# Tuning a helical minibinder against UPF0145 protein AN964_25015

A phenylalanine ring stands out from the β-sheet of the target, UPF0145 protein AN964_25015, with aliphatic side chains beside it and a helix along the edge of the site. A 77-residue minibinder was modelled against this surface, which it met with its first and third helices. All structures here were computed, and each verdict reflects a prediction about the interface, not a measured affinity.

Target sequence: MIVVTTENISGYKIVEVKGPVFGLIVRSRGLGGDIAAGLKSLVGGEIKQYTAMLEDSRKEALDRMIINANQMGANAIIMMRFDSGEIGKNMSEIVAYGTAVVVEQLQ

Starting binder sequence: SEREFAVAMDLKNLVDGGYDLMQPEVYPGLSEAERKRRLAAIAKRLDEIIAEHRDILSPRLIKALEFQARMARKNEQ

In silico complex, binder last:
Amino acid sequence: MIVVTTENISGYKIVEVKGPVFGLIVRSRGLGGDIAAGLKSLVGGEIKQYTAMLEDSRKEALDRMIINANQMGANAIIMMRFDSGEIGKNMSEIVAYGTAVVVEQLQ
Amino acid sequence: SEREFAVAMDLKNLVDGGYDLMQPEVYPGLSEAERKRRLAAIAKRLDEIIAEHRDILSPRLIKALEFQARMARKNEQ
Repeated sequence: MIVVTTENISGYKIVEVKGPVFGLIVRSRGLGGDIAAGLKSLVGGEIKQYTAMLEDSRKEALDRMIINANQMGANAIIMMRFDSGEIGKNMSEIVAYGTAVVVEQLQ
Repeated sequence: SEREFAVAMDLKNLVDGGYDLMQPEVYPGLSEAERKRRLAAIAKRLDEIIAEHRDILSPRLIKALEFQARMARKNEQ
């Protein structure tokens, strides 16, 4: 799966547009959250490990978007973006989104 | 608030569960009929949460949740 933030992929042409695609991860902020569980798994309390676990949420949203794009019959995603938000004070979400397409390599 | 916290936990569990069920290798002993039934229930529950709690959900999140429900229903068939 080719993933780009641009409209085009150098060396490829778009032969079909499948449509908008999303990858979503939701986290609660507070005691039962994913971050709290991850901190308990870290031996020695390393802050670098805590930072890496926070960045894994963006990677997971991307991986989920790729799963969805594959199920749509796409081989690439263009114009990929991340967005994040909060529901009041207690929930955060990370959304990866873009356009699922089929590309062919230029010969 | 307690409502926001409860909604966040519900959405987290539904979204995570949906992605796991869409990957057959996560539950190799689960029948296809049961997998599709659980995906349909998740899609229905997502629609209910959107309808009941729209006032605390951003437009982008609503679109992502609606998309997730459609993908879950696609795997139902």

In each round, a script made one swap in the parent sequence, meaning the best design up to that point.

## Round 1: Tyr19 to Phe

Tyr19, in the binder's first helix, lay against target Arg64 and hydrogen-bonded to target Asn68 and the backbone of Leu24. Changing it to Phe was predicted to strengthen binding, and the swap was kept.

The new ring rested on target Arg64 and Ile67, while binder Gln23 lost its contact with Ile67. Both hydrogen bonds disappeared, so they may not have repaid the cost of burying a hydroxyl.

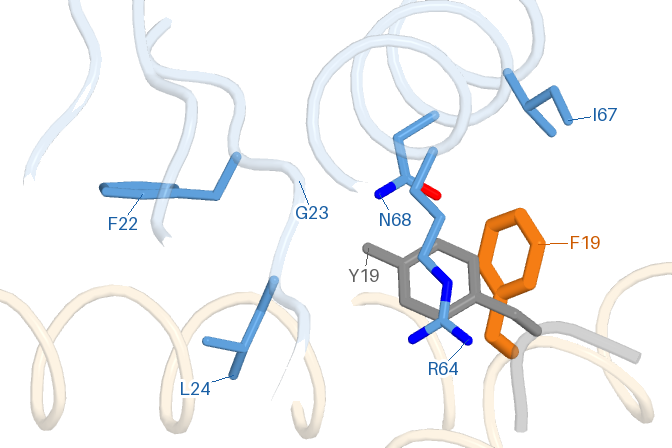
Binder Tyr19 (gray) to Phe (orange), with target residues including Leu24, Arg64, Ile67 and Asn68 in blue. Dashes in these pictures mark polar contacts in a single prediction; the description keeps to bonds found in a majority of the models.

## Round 2: Leu65 to Ile

In the binder's third helix, Leu65 touched target Leu24. With Ile there, the modelled interaction was essentially unchanged, and the parent sequence stood.

Ile only grazed Leu24, and binder Lys74 gained a hydrogen bond to the backbone of target Gln71. Either these changes offset each other or neither mattered much.

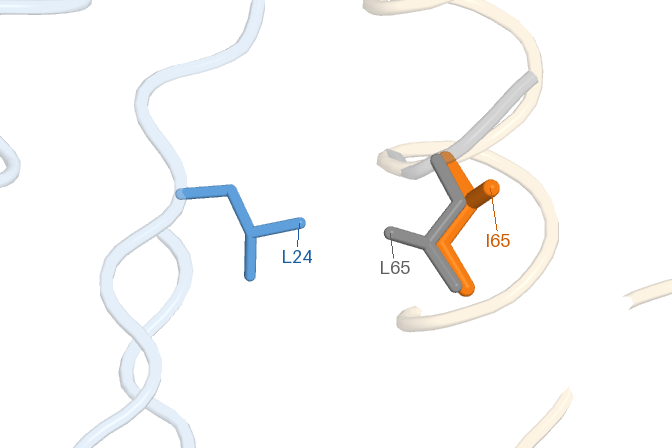
Binder Leu65 to Ile, beside target Leu24.

## Round 3: Asp16 to Ala

Asp16 reached from the binder's first helix to form a salt bridge with target Arg64. The Ala variant underperformed badly in silico and was discarded.

It could not be placed reliably on the target. Ala has no charge to offer the arginine, which suggests that the salt bridge helped fix the binder's position.

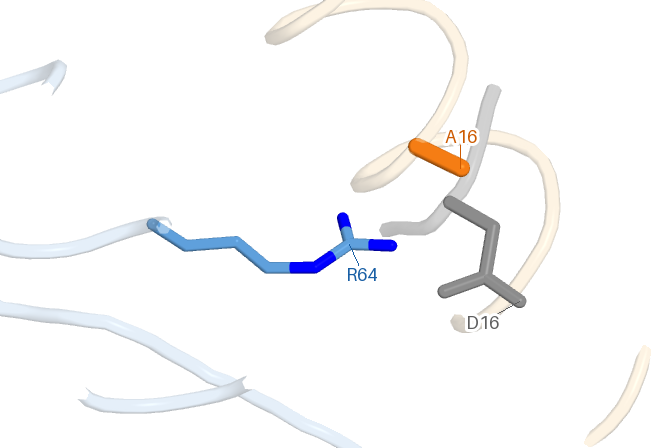
Binder Asp16 to Ala, with target Arg64.

## Round 4: Lys63 to Gln

Binder Lys63, in the third helix, leaned on target Phe22, the sheet's prominent ring. The modelled interaction got stronger with Gln, which joined Phe19 in the parent sequence.

Gln leaned on the same ring, so the contacts do not explain the gain. Possibly a neutral amide sat more comfortably than a positive charge beside this hydrophobic patch.

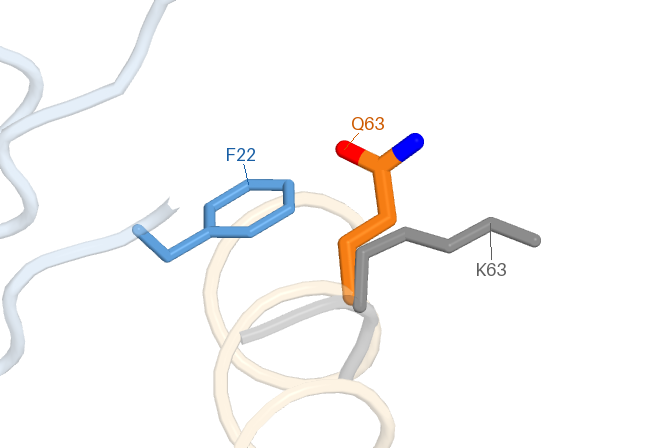
Binder Lys63 to Gln, next to target Phe22.

## Round 5: Phe67 to Ile

From the third helix, binder Phe67 spanned Val21 and Phe22 on the target's sheet and Asn68 and Met72 on its helix. Ile was predicted to weaken binding sharply, so Phe stayed.

Of those partners, Ile reached only Phe22. Binder Ala64 also came away from target Leu24 and Val95, and binder Phe5 replaced Lys12 against target Met91. The shorter, branched side chain apparently could not fill the space between sheet and helix.

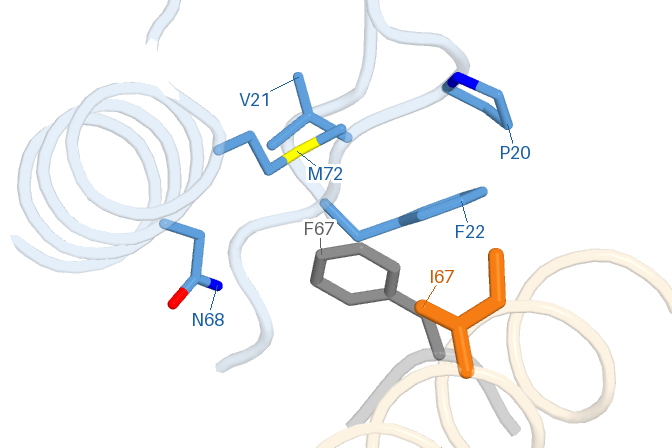
Binder Phe67 to Ile, among target Pro20, Val21, Phe22, Asn68 and Met72.

## Round 6: Met22 to Trp

Met22, at the end of the binder's first helix, made a backbone hydrogen bond to target Gln71. The swap to Trp was expected to hurt and was not carried forward.

Trp pressed against Gln71 without that bond, and binder Lys12 lost touch with target Met91. Accommodating the bulky indole may have shifted the helix end.

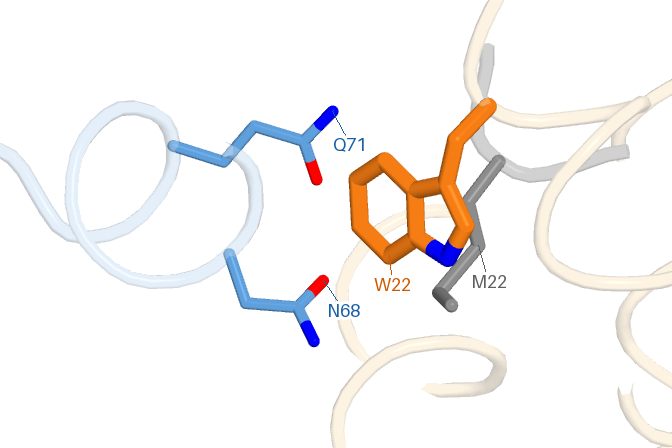
Binder Met22 to Trp, near target Asn68 and Gln71.

## Round 7: Glu4 to Arg

Near the start of the first helix, binder Glu4 sat against target Gly88. The Arg variant outperformed the parent sequence in silico and took its place.

Arg lay along both Ile87 and Gly88 of the target and hydrogen-bonded to the Ile87 backbone. Binder Phe5 also took over from Lys12 at target Met91. The likely advantage is that Arg has a long reach and can donate a hydrogen bond to a backbone carbonyl, which a carboxylate cannot.

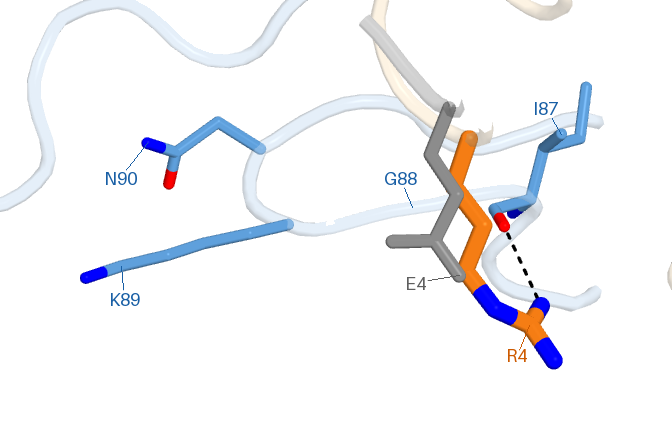
Binder Glu4 to Arg, alongside target Ile87, Gly88, Lys89 and Asn90.

## Round 8: Phe67 to Leu

Binder Phe67 still linked target Val21 and Phe22 with Asn68 and Met72. With Leu in its place, the modelled interaction became much weaker, and the swap was dropped.

Leu held on to the sheet residues but missed those on the helix. Binder Ala64 lost target Val95, and binder Met71 lost target Met72. As with Ile, hydrophobicity seemed insufficient without the ring's length and flat face.

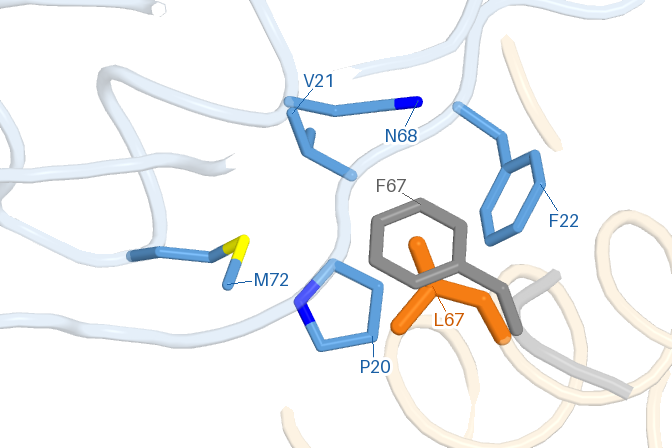
Binder Phe67 to Leu, with target Val21, Phe22, Asn68 and Met72.

## Round 9: Asp16 to Tyr

This swap put an aromatic ring in place of binder Asp16, the salt-bridge partner of target Arg64. Predicted binding fell steeply, and Asp was retained.

No trustworthy bound arrangement emerged. Since small Ala and large Tyr fared alike, the missing negative charge is a simpler explanation than size.

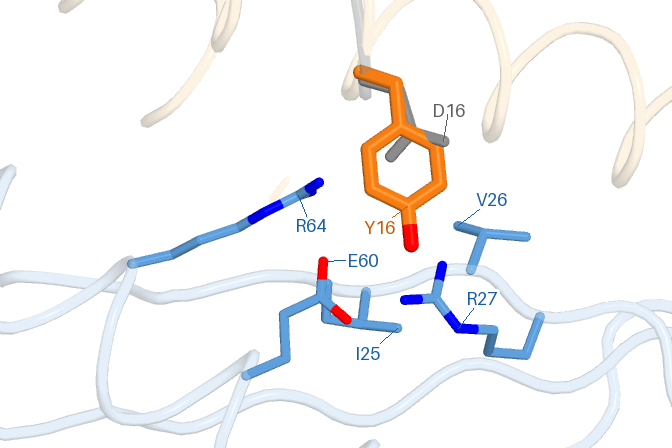
Binder Asp16 to Tyr, overlaid on the parent's pose near target Val26, Arg27, Glu60 and Arg64.

## Round 10: Phe19 to Trp

Binder Phe19 rested on Arg64 and Ile67 of the target's helix. Trp was expected neither to help nor to hurt, so Phe remained.

The indole touched the same residues. This spot appeared to have room for a larger ring but little to offer the extra surface.

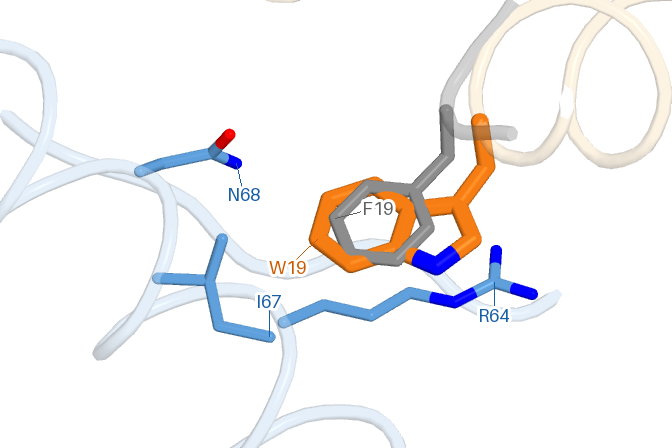
Binder Phe19 to Trp, by target Arg64, Ile67 and Asn68.

## Round 11: Lys74 to Gln

Lys74, late in the binder's third helix, had no consistent partner on the target. Gln performed about equally in silico and was not adopted.

It found no lasting contact either, so removing the charge probably altered little at the interface.

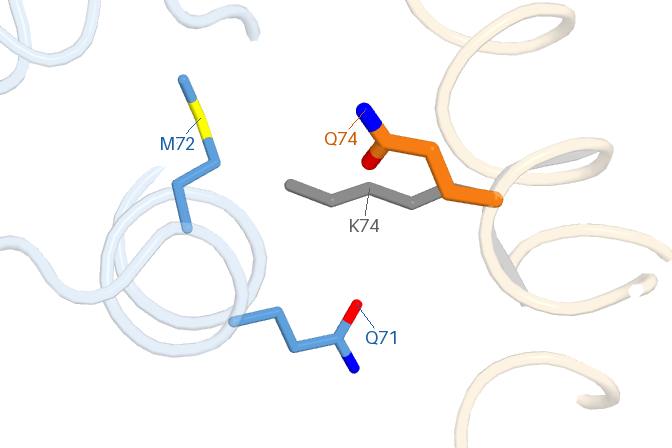
Binder Lys74 to Gln, with target Gln71 and Met72.

## Round 12: Leu11 to Thr

Leu11, in the binder's first helix, only brushed target Ile87. Thr was predicted to weaken binding severely, and Leu was kept.

The variant had no dependable placement on the target, which the loss of so slight a contact does not explain. Leu11 may support the binder's own hydrophobic core, where Thr would be too small and polar, besides being a poorer helix former.

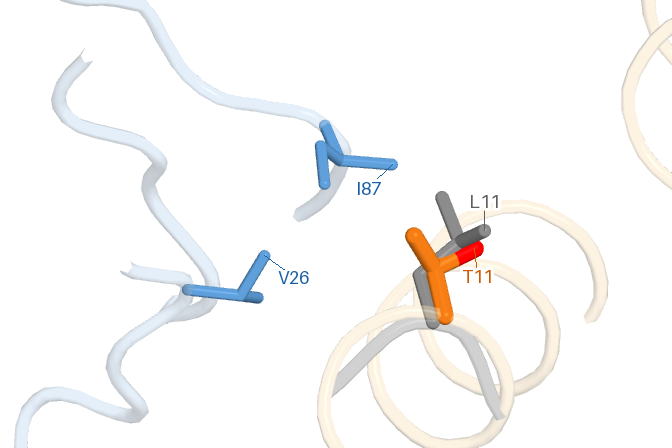
Binder Leu11 to Thr, overlaid on the parent's pose near target Val26 and Ile87.

## Round 13: Lys74 to His

Binder Lys74, still without a steady hold on the target, was exchanged for His. The modelled interaction stayed level, leaving the parent sequence unchanged.

The imidazole also failed to settle against the target. With Lys, Gln and His behaving alike, this position probably lay outside the working interface.

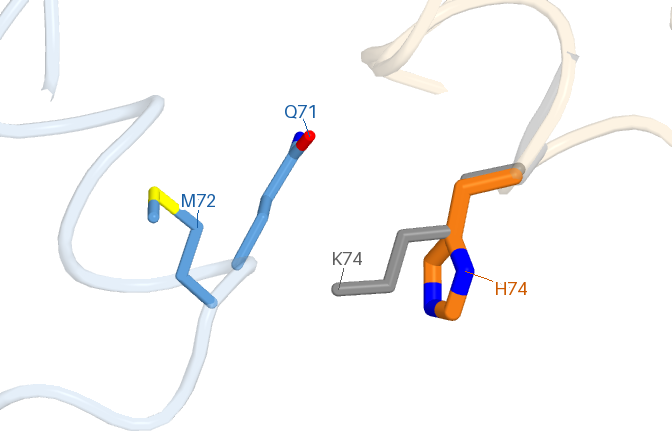
Binder Lys74 to His, with target Gln71 and Met72.

## Round 14: Leu65 to Val

Binder Leu65, in contact with target Leu24, was shortened to Val. Predicted binding hardly moved, and Leu stayed.

Like Ile before it, Val made only glancing contact with Leu24. Close packing here seemed dispensable, perhaps because binder Val15, Leu61 and Ala64 also covered that residue.

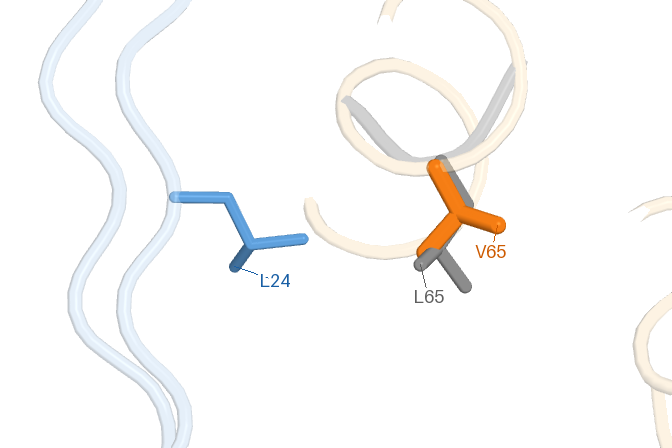
Binder Leu65 to Val, beside target Leu24.

## Round 15: Phe67 to Glu

Here a carboxylate replaced the binder ring that lay among target Val21, Phe22, Asn68 and Met72. The swap was expected to hurt greatly and was rejected.

How this variant would sit on the target was left uncertain. Glu presumably combined the loss of aromatic packing with the cost of putting a charge in a largely nonpolar space.

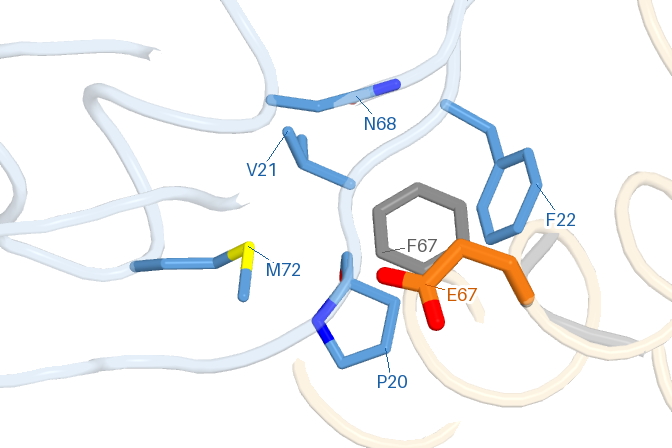
Binder Phe67 to Glu, overlaid on the parent's pose among target Val21, Phe22, Asn68 and Met72.

## Round 16: Met9 to Arg

Met9, in the binder's first helix, lay against target Met91. The Arg variant roughly matched the parent sequence in silico and did not replace it.

Arg scarcely reached Met91, suggesting that this contact was a minor one. Binder Phe5 and Ala8 still touched the same methionine.

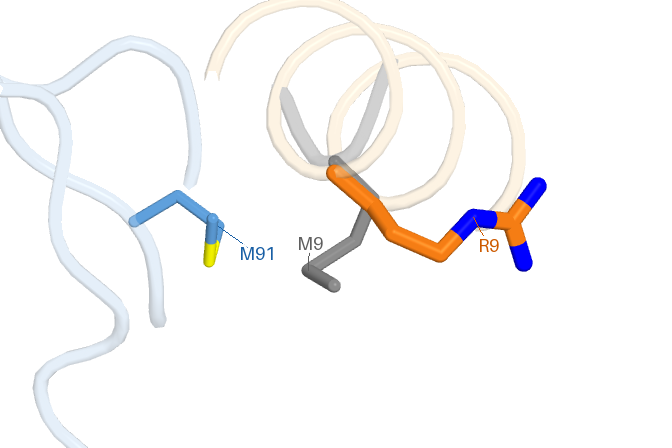
Binder Met9 to Arg, near target Met91.

## Round 17: Ala64 to Ile

Binder Ala64, in the third helix, faced Phe22, Leu24 and Val95 on the target's sheet. Ile made no clear difference to predicted binding, so Ala was retained.

Ile kept the same partners, but contacts shifted elsewhere. Binder Phe19 gained target Asn68, and binder Met22 and Gln23 gained target Ile67. Meanwhile binder Arg60 lost target Val95 and its hydrogen bond to Tyr97, and binder Leu65 left target Leu24. The binder may have tilted to admit the extra bulk, with gains and losses cancelling.

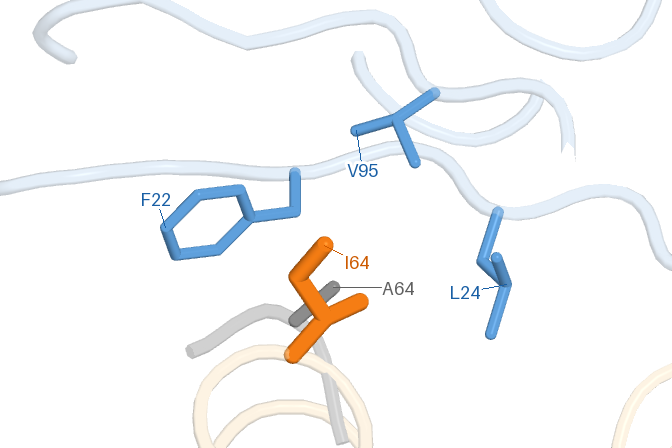
Binder Ala64 to Ile, facing target Phe22, Leu24 and Val95.

## What the target wants from a binder

The best design was the parent sequence established in round 7, carrying Tyr19 to Phe, Lys63 to Gln and Glu4 to Arg. It far outperformed the start in silico, and its interface was predicted with confidence.

Final binder sequence: SERRFAVAMDLKNLVDGGFDLMQPEVYPGLSEAERKRRLAAIAKRLDEIIAEHRDILSPRLIQALEFQARMARKNEQ

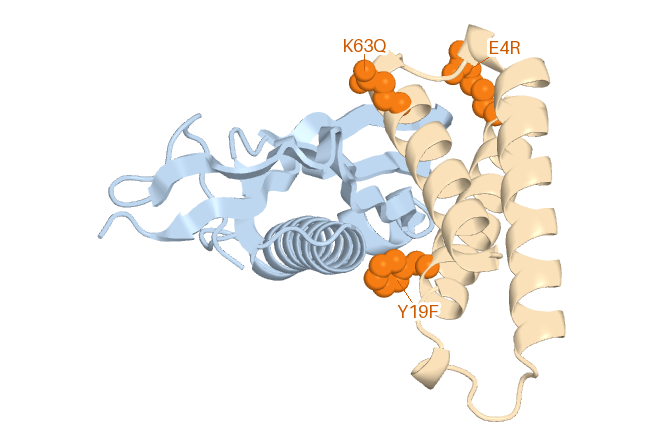
The final complex, with the target in pale blue, the binder in pale orange and the side chains that differ from the start as orange spheres.

Above all, the predictions favored keeping three binder residues: aromatic Phe67 between the target's sheet and helix, acidic Asp16 opposite target Arg64, and hydrophobic Leu11, probably for the binder's own fold. They also favored a ring without a hydroxyl at binder position 19, neutral Gln at 63 beside target Phe22, and Arg at 4 within reach of the target's Ile87 backbone.

Binder Val15 and Leu61 covered target Leu24, and binder Arg60 paired with target Asp83, although no swap tested their importance. Binder positions 9, 64, 65 and 74 tolerated the alternatives tried, without predicted gain.

The binder changes to avoid, by these predictions, were an aliphatic or acidic residue at 67, loss of the charge at 16, a small polar residue at 11 and a bulky ring at 22.